Biochemist: The target is a probable bacterial cold shock protein A: MAQGIVKWFNSEKGFGFIEPEEGGADVIVHYTSIEGNGFRTLEENQRVEFDVVSGDRGLQARNVRLV

The starting antibody Fv is: VH: QVQLVQSGAEVKKPGSSVKVSCKASGGTFIFNVYGWVRQAPGQGLEWVGSVLPFFDETNYARKFQGRVTITADKSSNIAYMELTSLRFEDTAVYYCARDFEVDPSSSSKRSAFAMAVWGQGTTVTVSS VL: QSALTQPPSASGSPGQSVTISCTGTYNDDGGIEYVSWYQQHAGKVPKLMIFEVSNRPSGVPDRFSGSKSGNTASLTVSGLQAEDEADYYCSSYKGQELPAVFGGGTKLTVL

The predicted pose of the binder on its target:
Amino acid sequence: MAQGIVKWFNSEKGFGFIEPEEGGADVIVHYTSIEGNGFRTLEENQRVEFDVVSGDRGLQARNVRLV
Amino acid sequence: QVQLVQSGAEVKKPGSSVKVSCKASGGTFIFNVYGWVRQAPGQGLEWVGSVLPFFDETNYARKFQGRVTITADKSSNIAYMELTSLRFEDTAVYYCARDFEVDPSSSSKRSAFAMAVWGQGTTVTVSS
Amino acid sequence: QSALTQPPSASGSPGQSVTISCTGTYNDDGGIEYVSWYQQHAGKVPKLMIFEVSNRPSGVPDRFSGSKSGNTASLTVSGLQAEDEADYYCSSYKGQELPAVFGGGTKLTVL
């Protein structure tokens, strides 16, 4: 479980990037990984918590929610 | 800058398949959307579908659902469009095109989904 | 599937302004906010002229402008020049899971 700040999110493309508070590479977030029962989007500078999945393409966020 | 170079012209029989390639040079391949647009002779532009390589996320026009497969090879920076069960009306120029460059370090929210870069086109002729 | 309606043709004389419309078939659901415009000269590949309704990419002259009102986007070509003679297509991307669509195209003739 990590925390970070939303760097940007583009609702038309359905993805964005989170800057982890503990440092390291930015973490990509897909709209389907945003928890909630409404429109799945994020705003710049929102504080979030999330799980990090590491793969051959880079870091991806899962189970993203506002804190 | 970014260039898209497509594979050469193809002549195919009805019922066969075609796979068109689109090699991207420059930019960050895995974060950009690659779209496929076709144009039959004397006709307008028609969306076929797209892929976002990072997520392998595809989007197909309903007309092509079930006959088209769009893929991306991240190791070679090549996007592919395969169309099966070819029909006479599939004769067209097939373009690959790419969205605006996505830079993970950028704070810009303005980039829309729009085909900013176009390949030269691949002519596919379906003939008996 | 959504559709975009364009007039099949438009014309103007050099120096005039011409406006090409692009009307969505769904009610105002945000599809027009993603409208882009493409220019295609005969035998050439399409070129992006306008994105997000009204923004010009670098290298596109400012005599090309875009706007919207209600469910209709418009491309205006002011100071019409002979090289503006081409086909013009609007296109929209309606969201994260919906495919893009193109309008039927408008043949612009410079008289």

All structures and binding effects here are computed, not measured.

Numbering each chain sequentially, what does heavy F54V/S111P do?

Structural biologist: Heavy F54 rests on target I28, R57 and Q60, and heavy S111 makes a backbone hydrogen bond to target N10. The pair is predicted to be neutral, so the parent stays. Valine keeps only target I28, while proline keeps the bond and adds packing on target W8 and N10, perhaps compensating.

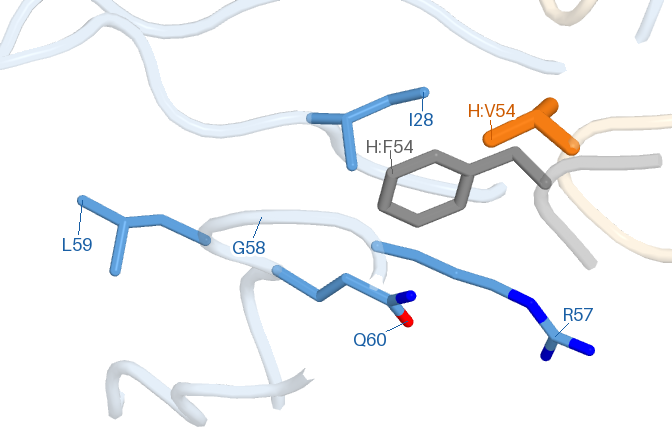
Heavy F54V, old side chain gray and new orange, with target I28, R57 and Q60 in blue. These views use one predicted model apiece and draw its polar contacts as dashes; some don't hold up in repeat predictions, and the text doesn't count them.

Biochemist: And heavy D103E/R110S?

Structural biologist: Heavy D103 grazes target W8, and heavy R110 has no lasting contact. Predicted affinity is higher, making this the parent. Heavy E103 and S110 form backbone hydrogen bonds to target W8 and K13, respectively. Their neighbors also gain contacts, suggesting a better-seated CDR-H3.

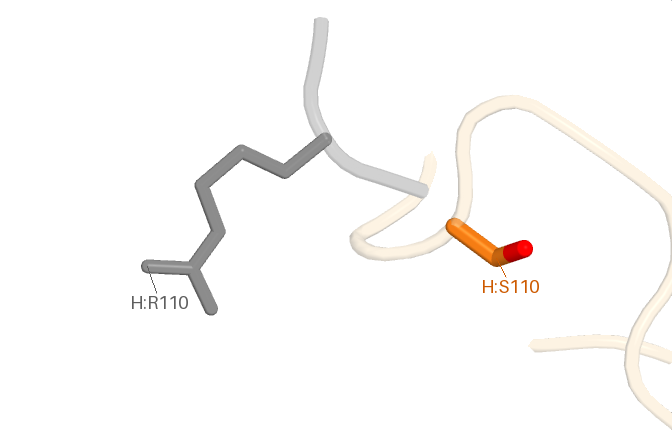
Heavy R110S, with the old binder overlaid on the new pose.

Biochemist: What about heavy F55W/S105V with light K94Y?

Structural biologist: Heavy F55 nestles among target F15, I28, H30 and Q60, heavy S105 brushes target K7 and W8, and light K94 has no stable partner. The calculation strongly disfavors this step. No reliable binding pose emerges; tryptophan may be too bulky, but its effect is not isolated.

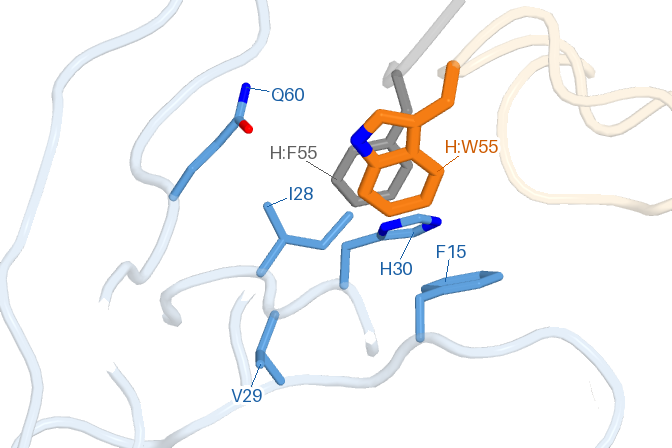
Heavy F55W beside target F15, I28, H30 and Q60.

Biochemist: How does heavy F54I/D56P fare?

Structural biologist: Heavy F54 covers target I28, R57, G58 and Q60, while heavy D56 forms a salt bridge with target R57. The predicted loss is large. Isoleucine packs against only target I28, and proline removes the bridge and may distort CDR-H2.

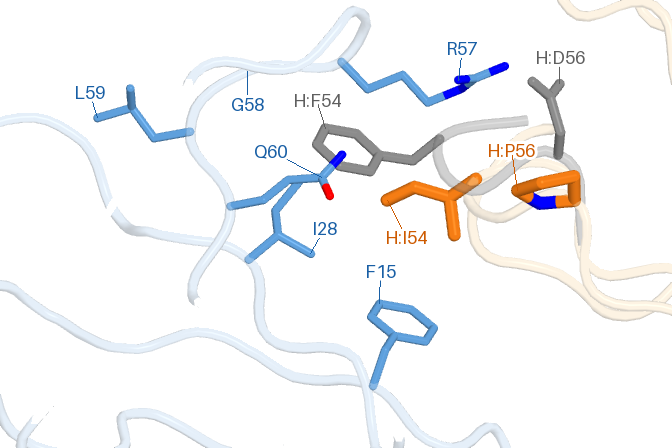
Heavy F54I/D56P near target I28, R57 and Q60.

Biochemist: And heavy S111Y with light K94H/Q96R?

Structural biologist: Heavy S111 bonds to target N10, light K94 is unengaged, and light Q96 lies against target S11, E12, G14 and Y31. The step is predicted to be beneficial and becomes the parent. Tyrosine adds a hydrogen bond to target S11 and packing on E12, which histidine only grazes. Arginine reaches target F39 and the R40 backbone, so longer side chains may help by spanning more surface.

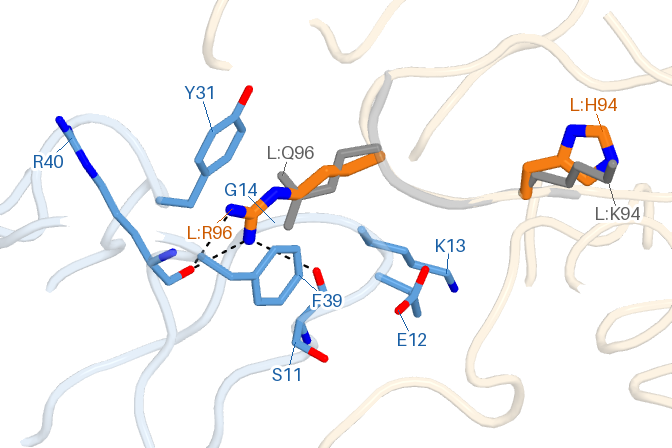
Light K94H/Q96R with target S11, E12, Y31, F39 and R40.

Biochemist: What happens with heavy E57Q/E103D?

Structural biologist: Heavy E57 hydrogen-bonds to target H30, and heavy E103 has its backbone bond to target W8. Predicted affinity is lower. Glutamine keeps target H30, but heavy D103 and P104 lose their bonds to target W8, suggesting that the shorter aspartate shifts the loop.

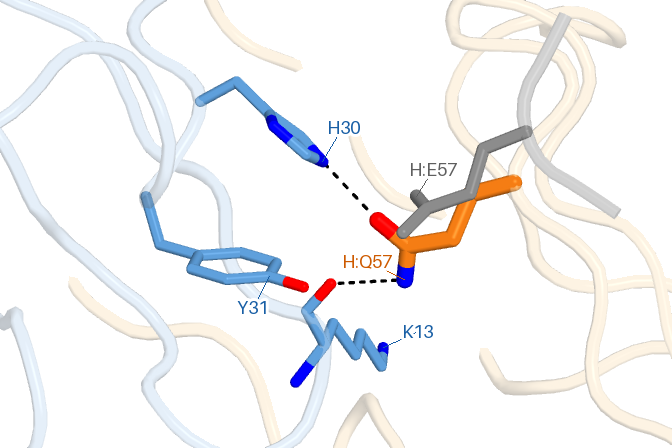
Heavy E57Q near target K13, H30 and Y31.

Biochemist: And heavy L52F/E57Q/E103D?

Structural biologist: This adds a mutation at heavy L52, which touches target F15, to the same pair. It is disfavored by the calculation. Phenylalanine and glutamine retain target F15 and H30, but CDR-H3 loses contacts with target W8 and K13, again casting suspicion on aspartate.

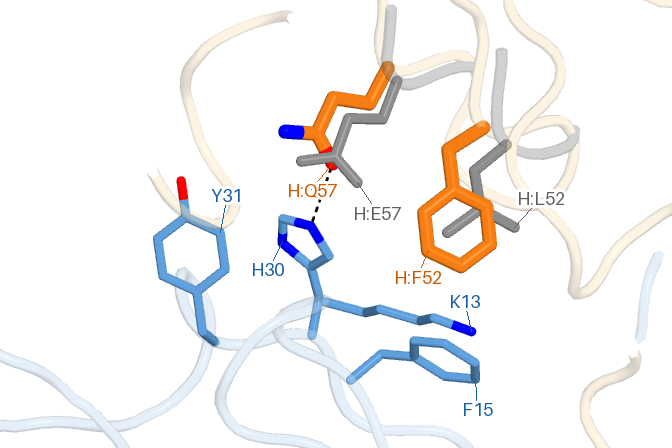
Heavy L52F/E57Q with target K13, F15 and H30.

Biochemist: What of heavy E57D/S105T/S110D?

Structural biologist: In the parent, these respectively bond to target H30, brush K7 and W8, and bond to K13. The result is a predicted loss. Heavy D57 keeps its bond and heavy T105 stays peripheral, but heavy D110 disengages. An acid placed near a lysine need not form a salt bridge.

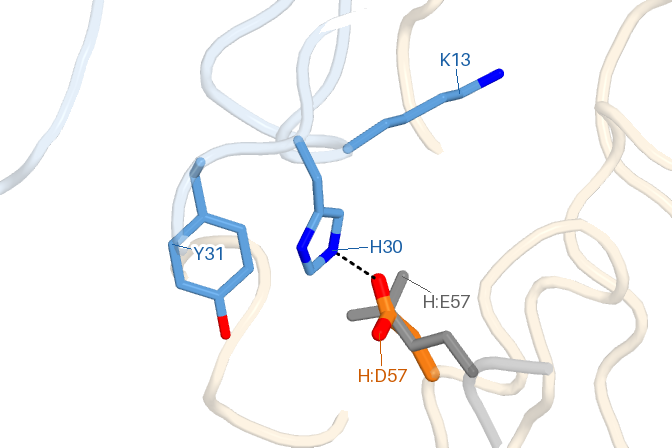
Heavy E57D beside target K13, H30 and Y31.

Biochemist: How about heavy I30T with light Y93F?

Structural biologist: Heavy I30 leans on target R57, and light Y93 hydrogen-bonds to the target E12 backbone. Together the mutations are predicted to be deleterious. Threonine loses contact, while phenylalanine touches target E12 but lacks the bonding hydroxyl. Either could be responsible.

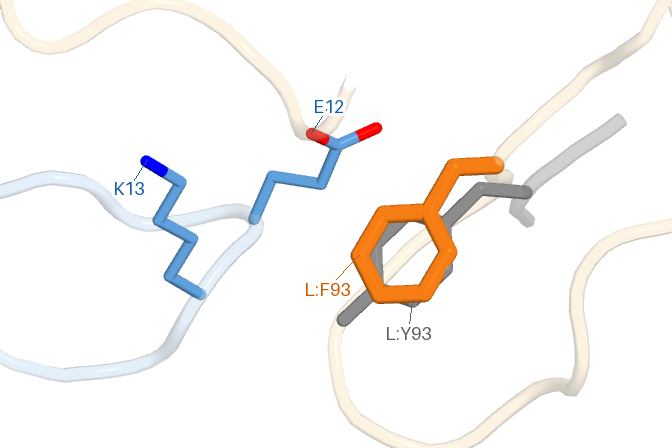
Light Y93F near target E12 and K13.

Biochemist: And heavy F55Y with light R96M?

Structural biologist: Heavy F55 occupies the patch around target F15, and light R96 bonds to the target S11, E12 and R40 backbones. Predicted affinity is much lower, with no dependable pose. Burying a hydroxyl or losing arginine's hydrogen-bond donors might explain it.

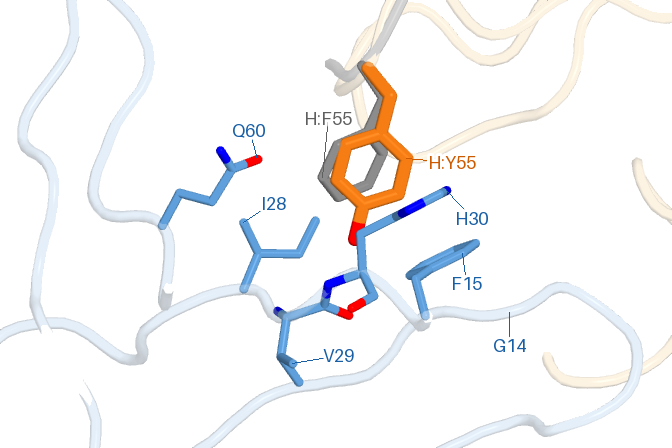
Heavy F55Y overlaid on the parent's pose, near target F15, I28 and H30.

Biochemist: What about heavy F55R/S110G with light R96S?

Structural biologist: This changes the same two positions, plus heavy S110, which bonds to target K13. It is predicted to be very damaging. The complex is too uncertain to interpret, though a charge would plausibly suit the largely hydrophobic patch poorly.

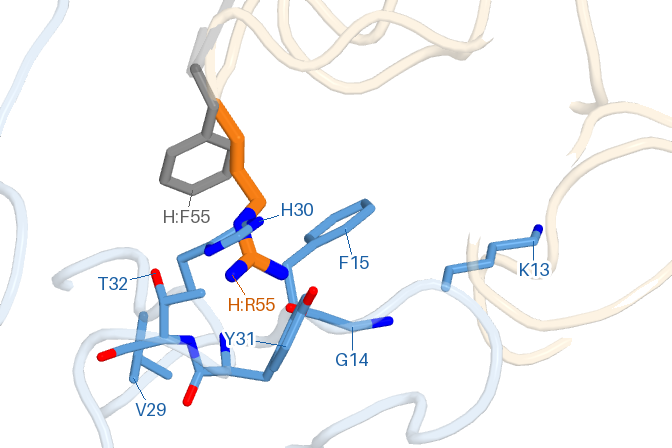
Heavy F55R overlaid on the parent's pose, near target F15, H30 and Y31.

Biochemist: And heavy S107G with light R96T?

Structural biologist: Heavy S107 sits against target W8, while light R96 stretches from target S11 to R40. The calculation strongly disfavors the pair. Threonine retains only target Y31, glycine merely skims target K7, and neighboring bonds to target W8 disappear. Both loops probably lose support.

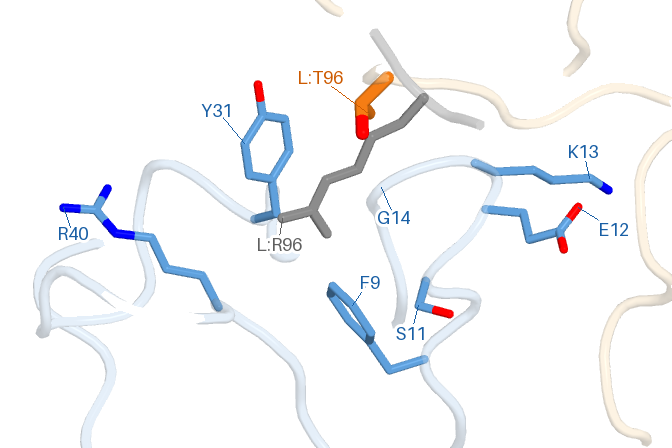
Light R96T with target S11, E12, Y31 and R40.

Biochemist: How does heavy I30R/L52F with light R96Q do?

Structural biologist: Heavy I30 and L52 touch target R57 and F15, respectively, and light R96 reaches target F39 and R40. Predicted affinity is lower. Heavy R30 adds a bond to the target R57 backbone and heavy F52 keeps its partner, but glutamine falls short of target F39 and R40, a likely cost.

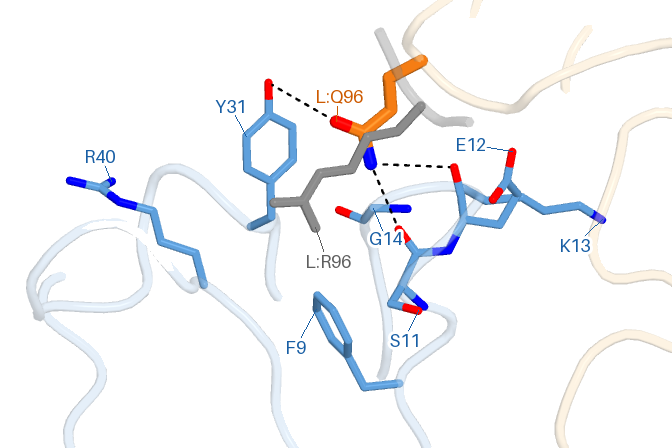
Light R96Q near target S11, G14, Y31 and R40.

Biochemist: And heavy P104N/S107A/Y111H?

Structural biologist: Heavy P104 contacts target W8, F17 and D26, heavy S107 touches target W8, and heavy Y111 spans target N10 to E12. This step is predicted to be deleterious. Of those contacts, only histidine's backbone bond to target N10 survives, so lost packing and proline rigidity may both matter.

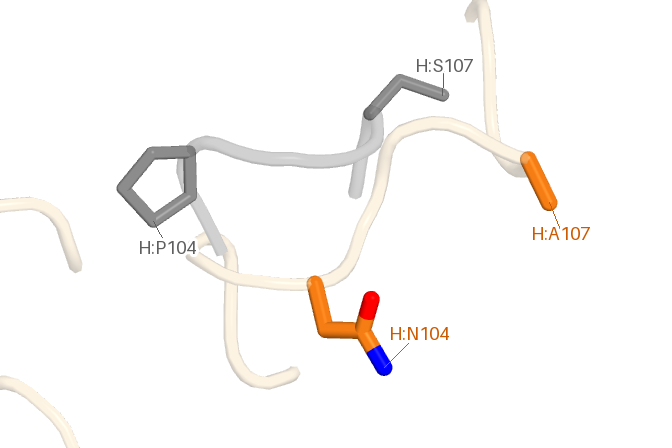
Heavy P104N/S107A, with the old binder overlaid on the new pose.

Biochemist: What about heavy L52F/E57Q with light P99I?

Structural biologist: Heavy L52 touches target F15, heavy E57 bonds to target H30, and light P99 has no persistent contact. There is a large predicted gain, and this becomes the parent. Both heavy residues keep their partners and isoleucine stays off the target, while heavy S110 and light R96 add bonds to target K13 and S11, respectively.

The contacts hardly explain so large an effect. The same heavy pair was disfavored alongside heavy E103D, so keeping that glutamate, reshaping CDR-L3 with isoleucine, or both may matter, although the glutamate's bond to target W8 is lost here.

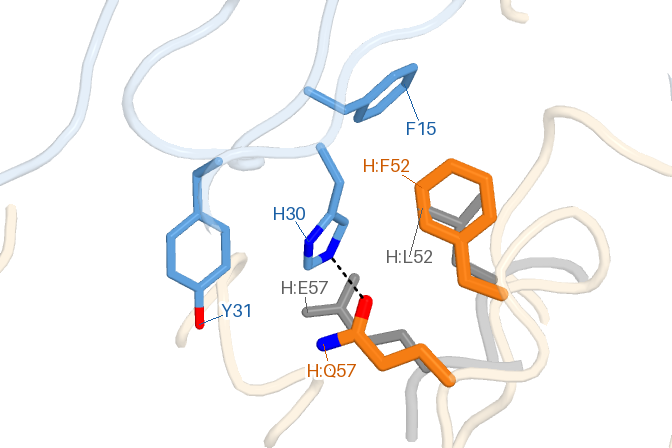
Heavy L52F/E57Q beside target F15, H30 and Y31.

Biochemist: And heavy S107R with light G95E/R96P?

Structural biologist: Heavy S107 touches target W8, light G95 skims target E12 and K13, and light R96 holds its hydrogen-bond network. The predicted loss is large, and no pose is trustworthy. Replacing glycine and introducing proline could deform CDR-L3.

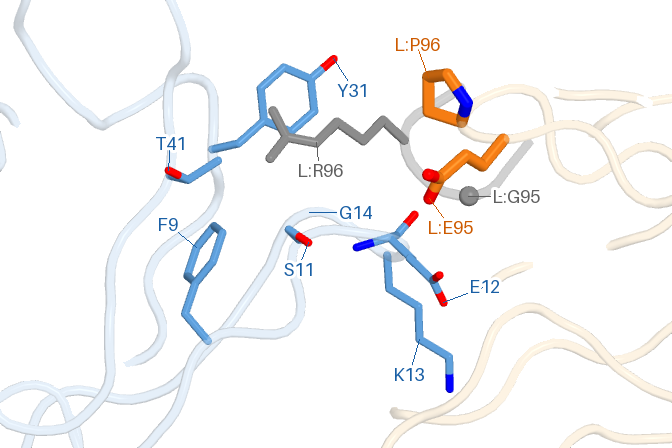
Light G95E/R96P near target S11, E12, K13 and Y31.

Biochemist: What does heavy F54H with light G95Y/R96A do?

Structural biologist: Heavy F54 lies against target I28 and the R57 loop, and the light pair borders target E12. Predicted affinity is far lower. Without a credible pose the cause is uncertain, but alanine cannot supply arginine's side-chain bonds.

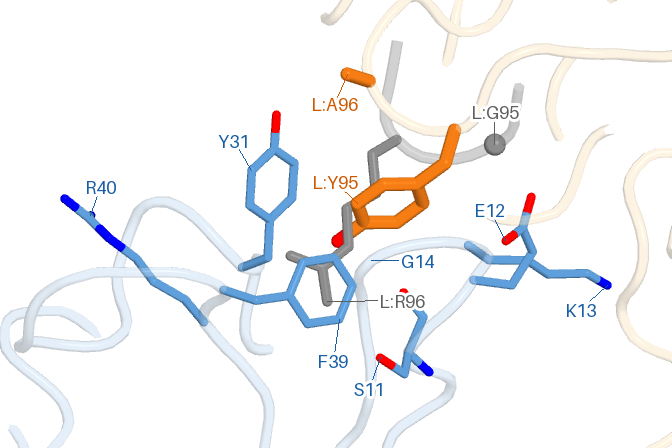
Light G95Y/R96A overlaid on the parent's pose, near target E12, Y31, F39 and R40.

Biochemist: Which design is best overall?

Structural biologist: It carries heavy L52F/E57Q/D103E/R110S/S111Y and light K94H/Q96R/P99I, with a confidently modelled interface and much higher predicted affinity than the start: VH: QVQLVQSGAEVKKPGSSVKVSCKASGGTFIFNVYGWVRQAPGQGLEWVGSVFPFFDQTNYARKFQGRVTITADKSSNIAYMELTSLRFEDTAVYYCARDFEVEPSSSSKSYAFAMAVWGQGTTVTVSS VL: QSALTQPPSASGSPGQSVTISCTGTYNDDGGIEYVSWYQQHAGKVPKLMIFEVSNRPSGVPDRFSGSKSGNTASLTVSGLQAEDEADYYCSSYHGRELIAVFGGGTKLTVL

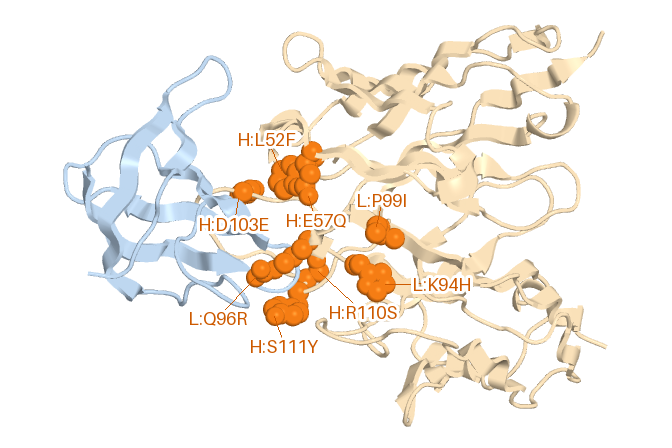
The final complex, target pale blue and binder pale orange, with mutated side chains as orange spheres.

Biochemist: So what does this target want from a binder?

Structural biologist: The predictions favor phenylalanines at heavy 31, 52, 54 and 55 over the hydrophobic target face of F15, F17 and I28. Around it, heavy D56 and D99 pair with target R57 and K13, and heavy Q57 bonds to target H30. Along target W8 to K13, they favor a CDR-H3 with glutamate at 103, proline at 104, serines at 107 and 110, and tyrosine at 111. At light 96 they prefer arginine, which bonds to the target backbone while lying against target Y31 and F39. Light I99 may help indirectly.

They disfavor steps that replace heavy F55 or light R96, shorten heavy E103, or put proline at heavy 56. Because mutations always came in groups, each single-position preference remains an inference.